# Side-chain changes at a nanobody–glyoxalase interface

The target is a glyoxalase from Gammaproteobacteria.

Target sequence: MISYVTVGTNDFARAEGFFNELLVELNVAQSMKTDRMIFWADESQGVGFSVVKPLDGEPATVGNGVMIALSAKDKDQVDRAYHKALSLGGTDEGEPGIRGLGFYVAYFRDLDGNKFNIFCAKP

Starting nanobody (VHH), numbered sequentially along the chain: QVQLVESGGGLVQAGGSLTLSCVASGRTRFVKLMGWFRQAPGKEREFVAAINWNSGGTNYADSVKGRFTISRDDAKNTVYLQMNSLKPEETAVYYCAATFTLLSPDDSSWYGYWGQGTQVTVSS

Here is the predicted structure of the unmutated complex.
């Protein structure tokens, strides 16, 4: 159903560095880059993630209530991706832990304030 | 990643026809748009036509509507540009391009993959 998701950035090079290092922990490498967008294609899920300079040229903003869930294979991958995000300057929004539907989940924001979780099924 | 190879360029008399081909290979699963751009000497690259890979929807520059047709062959990962009633001012290098996004099909800044180009020369 979802083909790809786009989030905005106010610092293109910084966002590139953040997601390159973060998404390596999820085994996803950068697949396309132009002067205005970077795209990471997840071959295993057939879904893409992208960072863009906003089309209208105005500063990027964060939508209230928007959160992007990133699937991980296991608990260790959740932990590594979460700690990687924080080490890159991301904002902590919830330490890894079991949530009420049998998932192991962690939450953070990137350097533009976009909110994410990393999750896997509870072992 | 994605490799694009154009063919079919050449010399043609004004009023004539020519068909360009572009074969895509590599990581083509994520391609959303393929298109043609052209660049005459001393001018900026300009949009010619684009096709939505999934829906088959097309977009044309106003200057070529009714004369040019973009089409695709999914089995061959190939896009075609049929150019009819060619004019001398359409002399240019024609580039095939591809992108993983659906934004602004006529804006070259969204296309991340480009072929090497094929020369089209229209003699008067």
């Amino acid at each position: 159903m979802i083909s790809y998701v786009t989030v905005g950035t106010n610092d293109f090079a910084r966002a590139e560095g953040f997601f390159n290092e973060l998404l390596v922990e999820l085994n996803v490498a950068q697949s396309m880059k132009t002067d205005r967008m970077i795209f990471w294609a997840d071959e295993s899920q057939g879904v893409g993630f992208s960072v863009v300079k906003p089309l209208d040229g105005e500063p990027a903003t964060v939508g209230n209530g928007v959160m992007i869930a990133l699937s991980a294979k296991d608990k260790d991958q959740v932990d590594r991706a979460y700690h990687k995000a924080l080490s890159l300057g991301g904002t902590d929004e919830g330490e890894p832990g079991i949530r009420g539907l049998g998932f192991y989940v962690a939450y953070f924001r990137d350097l533009d304030g976009n909110k994410f979780n990393i999750f896997c099924a509870k072992p | 990643q994605v490799q694009l190879v154009e063919s079919g360029g050449g010399l043609v008399q004004a009023g004539g026809s020519l068909t360009l081909s572009c074969v895509a290979s590599g990581r083509t699963r994520f391609v959303k748009l393929m298109g043609w751009f052209r660049q005459a000497p001393g001018k900026e690259r300009e949009f010619v036509a684009a096709i939505n890979w999934n829906s088959g929807g097309t977009n044309y520059a106003d200057s070529v509507k009714g004369r040019f047709t973009i089409s695709r062959d999914d089995a061959k990962n190939t896009v075609y540009l049929q150019m009819n009633s060619l004019k001398p001012e359409e002399t240019a290098v024609y580039y095939c391009a591809a992108t993983f996004t659906l934004l602004s099909p006529d804006d070259s800044s969204w296309y991340g993959y480009w072929g090497q180009g094929t020369q089209v020369t229209v003699s008067s």

All structures and binding outcomes here are predicted by computation rather than measured.

## CDR3 and CDR1 along target residues 31–47

The first candidate combines T99R, F100S and S109D in the binder's CDR3, and its predicted binding is far weaker than that of the starting design. Originally, F100 rests against target S31, M32 and F39, while T99 only grazes target M32. S109 makes a backbone hydrogen bond to target T34 and lies against target R36. The variant cannot be placed reliably. Loss of the aromatic ring is a plausible cause, but it cannot be separated from the two added charges.

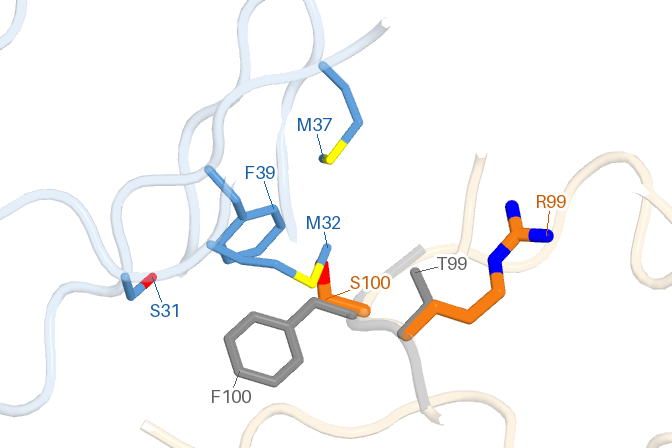
F100S and T99R overlaid on the earlier pose near target S31, M32, M37 and F39, with old side chains gray, new ones orange and target residues blue. Throughout, dashed lines are the polar contacts of just the one model drawn; the description keeps to bonds found in a majority of the models.

Y113M, also in CDR3, leaves predicted affinity about the same, so the starting design remains the incumbent. Methionine keeps the tyrosine's packing against target M32 but gives up its hydrogen bond to the backbone of target S31, which suggests that this bond is dispensable.

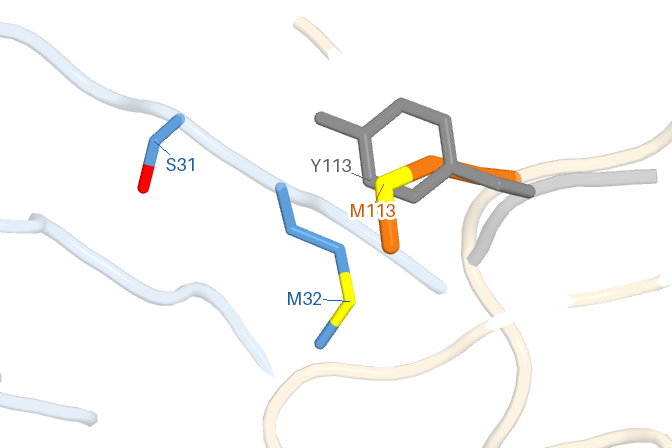
Y113M beside target S31 and M32.

With G112N in CDR3, the candidate underperforms in silico by a wide margin. The glycine only brushes target M32, K33 and T34, yet the asparagine variant has no dependable binding pose. There may be no room for a side chain, or the loop may need a backbone shape that glycine adopts most easily.

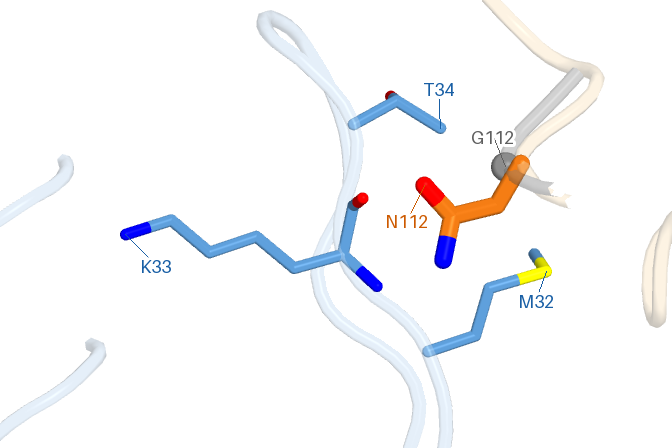
G112N beside target M32, K33 and T34.

The CDR1 change F30V makes predicted binding much weaker. F30 lies across target A41, E43, G46 and V47, and with valine the complex is no longer modelled with confidence. A short, branched side chain probably cannot cover the surface that the flat ring spans.

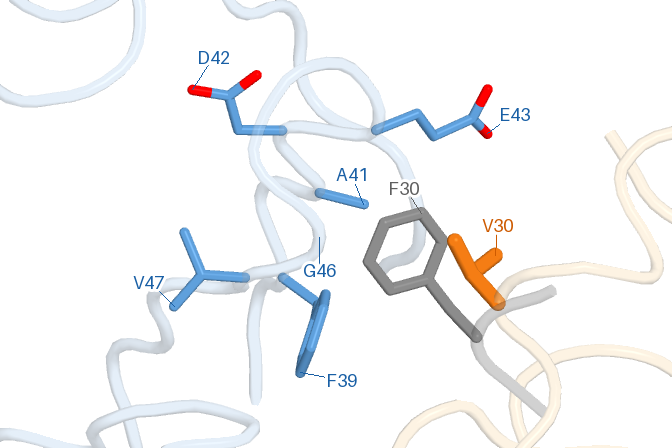
F30V with target F39, A41, D42, E43, G46 and V47.

When F100W, D107T and Y113K are made together in CDR3, predicted affinity is far lower. The changes enlarge the ring facing target S31, M32 and F39, remove the carboxylate that forms a salt bridge with target R36, and put a positive charge where tyrosine meets target S31 and M32. No trustworthy pose results, and any of the three could be responsible.

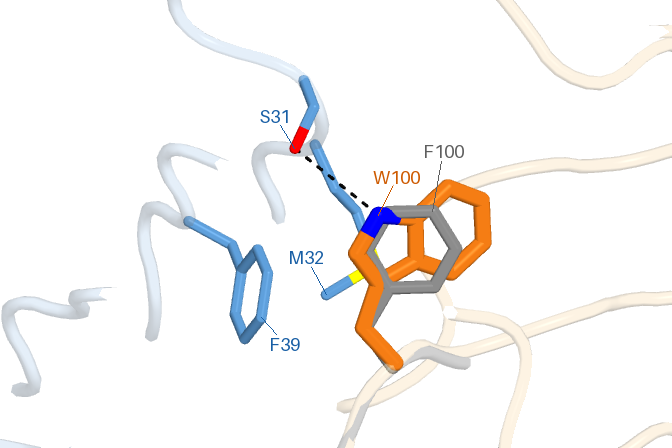
F100W near target S31, M32 and F39.

Y113E gives stronger predicted binding and becomes the incumbent. Glutamate keeps the packing on target M32 and loses the hydrogen bond to target S31, while binder R27 gains contact with that serine. Methionine loses the same bond without benefit, so the advantage may come from the negative charge. No salt bridge to E113 appears, however, and the contacts leave the gain largely unexplained.

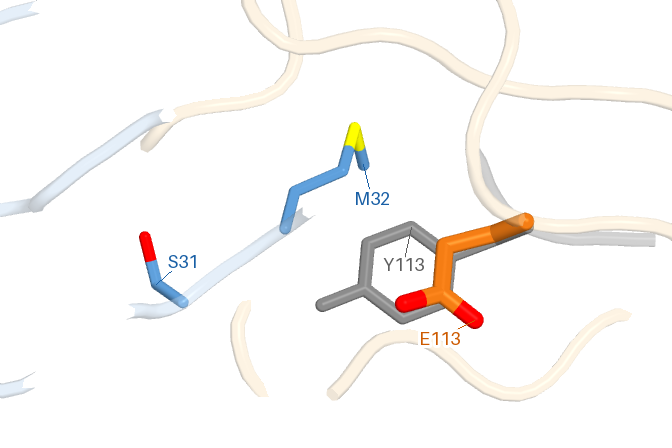
Y113E beside target S31 and M32.

On this new background, F100Y leaves predicted affinity essentially unchanged and is not kept. Tyrosine sits against target S31, M32 and F39 just as phenylalanine does. The shared ring appears to do the work, and the added hydroxyl makes no new hydrogen bond to the target.

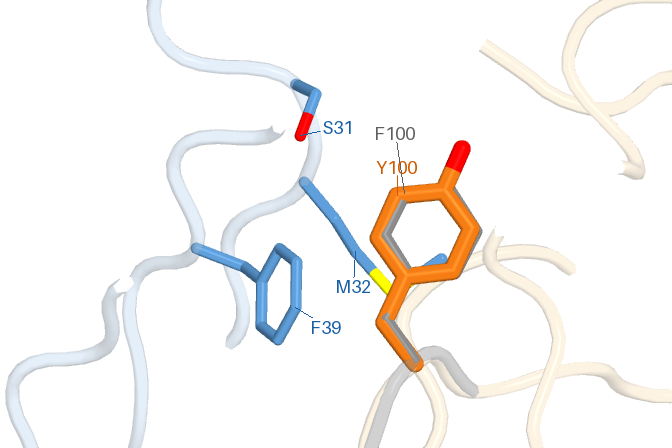
F100Y with target S31, M32 and F39.

## CDR3 near target Y4, R36 and L55

The W110Y candidate performs on a par with the incumbent in silico, and tryptophan stays. W110 covers target R36, M37, V52 and L55. The smaller tyrosine loses target V52, keeps the others and adds a hydrogen bond to target R36, while the salt bridge between binder D107 and that arginine disappears. These gains and losses may roughly cancel.

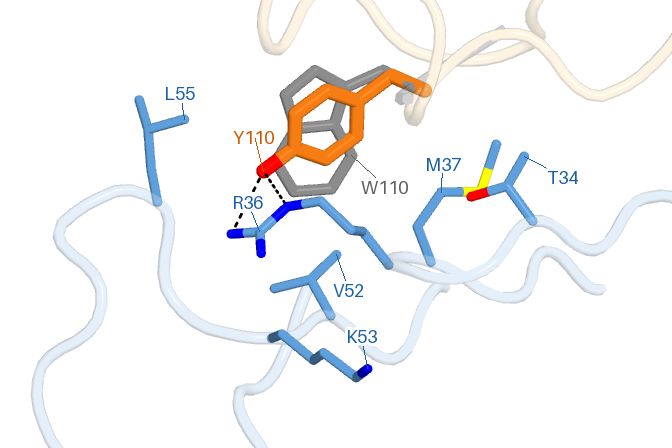
W110Y among target T34, R36, M37, V52, K53 and L55.

Predicted affinity is higher with L102N, which is carried forward alongside E113. Leucine engages target Y4 through a backbone hydrogen bond. Asparagine preserves that bond and adds another to the same residue, so the likely benefit is a polar amide doing what a hydrocarbon side chain cannot.

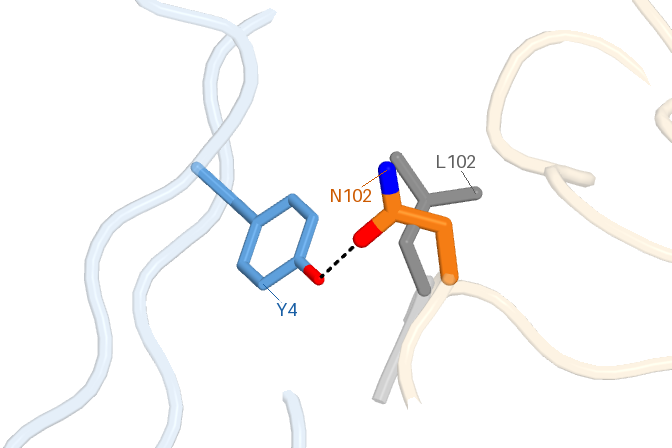
L102N beside target Y4.

S104I weakens predicted binding and is set aside. The serine scarcely reaches target L55, whereas isoleucine packs against it, so the added contact does not account for the result. A bulky, β-branched residue may suit this part of the loop less well than a small polar one.

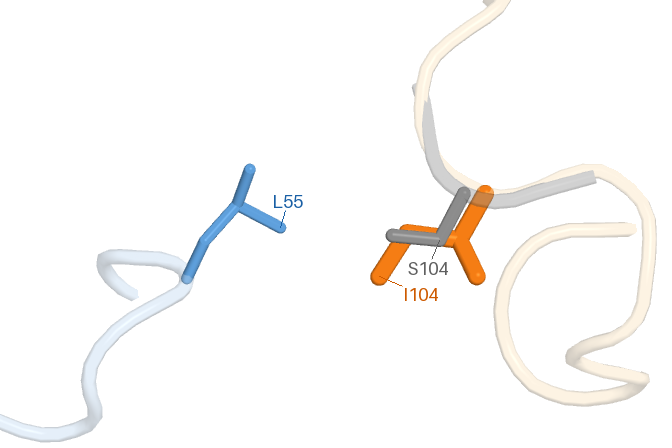
S104I beside target L55.

## CDR1 at target A41 and E43

R27F makes no appreciable difference to predicted affinity, and the incumbent keeps its arginine. R27 forms a salt bridge with target E43 and a hydrogen bond to the backbone of target A41. Phenylalanine instead lies against both residues, and binder F30 gains contact with target F39. Packing seems able to compensate for the polar interactions here.

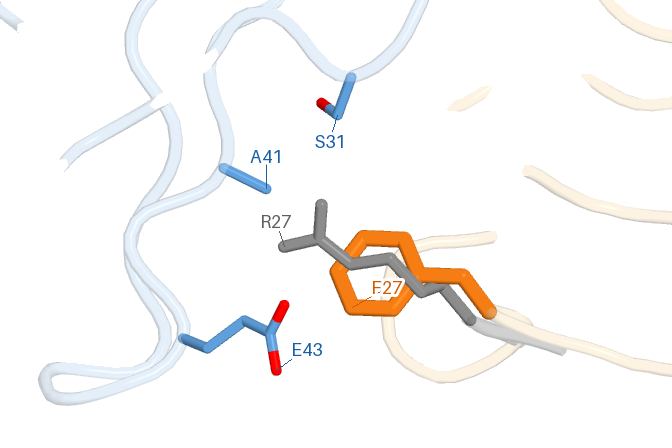
R27F near target S31, A41 and E43.

## The length of CDR3 across the target's strands

Predicted binding is far weaker with G112L. The glycine's light contact with target M32, K33 and T34 gives way to a complex that cannot be modelled reliably. Polar asparagine and nonpolar leucine fare alike, which points to limited space or backbone geometry more than to polarity.

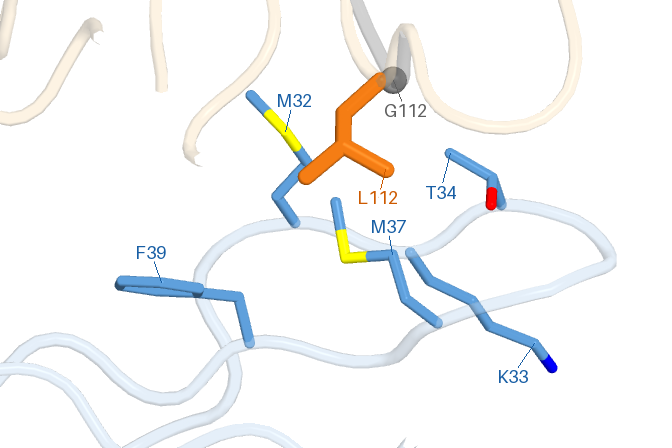
G112L overlaid on the earlier pose near target M32, K33, T34, M37 and F39.

A candidate joining F30L in CDR1 with T101K and N102F in CDR3 heavily underperforms the incumbent in silico. It removes the ring at position 30, places a charge where T101 nestles against target Y4, M37 and F39, and discards the amide that bonds to target Y4. Each could be costly, but no credible pose emerges and their effects cannot be told apart.

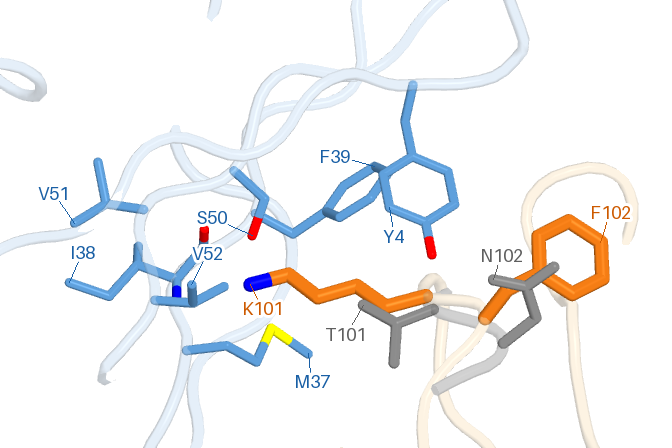
N102F and T101K overlaid on the earlier pose near target residues including Y4, M37, F39 and V52.

The reversion E113Y lowers predicted affinity, so glutamate is retained. Tyrosine still packs against target M32 and restores the hydrogen bond to the backbone of target S31. Elsewhere, binder S109 gains a hydrogen bond to target R36, and binder K32 loses its packing on target Y4. The preference for glutamate thus holds in a second background, even against a variant with extra hydrogen bonds.

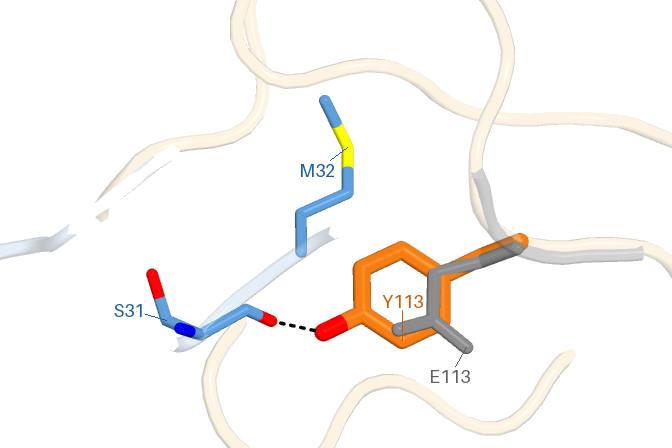
E113Y beside target S31 and M32.

Together, A98L, T101I and L103Y outperform the incumbent in silico, and all three are adopted. Where L103 only skims target Y4, Y103 hydrogen-bonds to target T6 and leans on target L55. I101 keeps the threonine's contacts with target Y4, M37 and F39, offering a fully nonpolar side chain to that largely hydrophobic patch. Position 98 remains in marginal contact with target M32, and binder F30 gains packing on target F39. Y103 shows the clearest new interactions, but no single change can be given the credit.

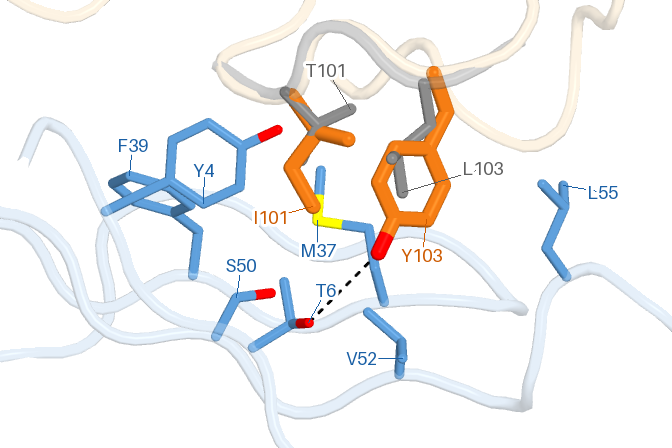
T101I and L103Y among target Y4, T6, M37, F39, S50, V52 and L55.

With Y111L, predicted affinity is much lower, and the change is dropped. Both side chains make only glancing contact with target T34, but binder N102 loses its side-chain hydrogen bond to target Y4 and binder Y103 loses its bond to target T6. Y111 may therefore brace CDR3 in the shape those bonds require.

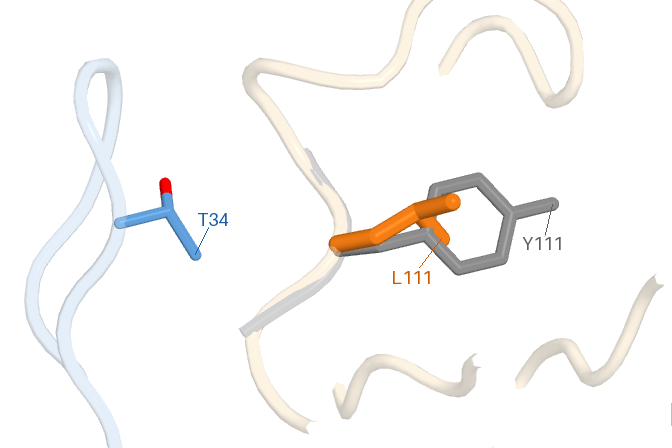
Y111L beside target T34.

## The whole interface

The best design carries A98L, T101I, L102N, L103Y and Y113E. Its predicted binding is far stronger than that of the starting nanobody, and its interface is modelled with moderate confidence.

Final sequence: QVQLVESGGGLVQAGGSLTLSCVASGRTRFVKLMGWFRQAPGKEREFVAAINWNSGGTNYADSVKGRFTISRDDAKNTVYLQMNSLKPEETAVYYCALTFINYSPDDSSWYGEWGQGTQVTVSS

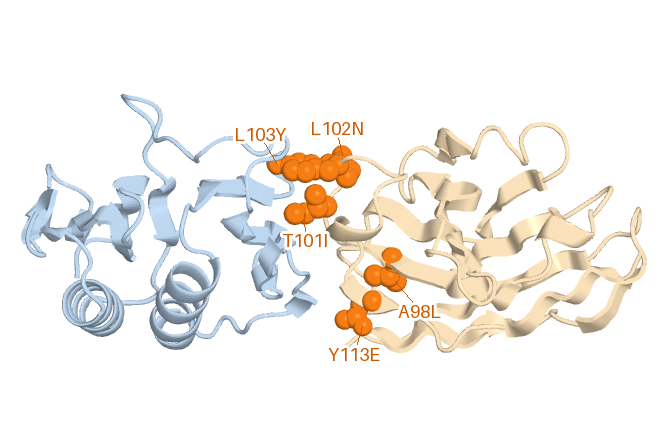
The final complex, with the target pale blue, the binder pale orange and the side chains that differ from the start shown as orange spheres.

The predictions favor a binder that lays aromatic and nonpolar side chains across the target's strands. F30 covers the patch around target A41 and V47, F100 meets target M32 and F39, I101 meets target Y4, M37 and F39, and W110 spans target R36, M37, V52 and L55. Tyrosine serves about equally well at binder positions 100 and 110.

Around this core, they favor an amide at binder position 102 to bond with target Y4, and glutamate over tyrosine at position 113. Y103, favored as part of a combination, adds a bond to target T6. Binder R27 and D107 pair with target E43 and R36, respectively, although either salt bridge can be traded for other contacts at little predicted cost.

The predictions argue against shrinking F30 to valine, replacing S104 with isoleucine, adding a side chain at G112 or exchanging the ring of Y111 for leucine. The last three of these binder residues hardly touch the target, so sparse contact is a poor guide to which positions are free to change.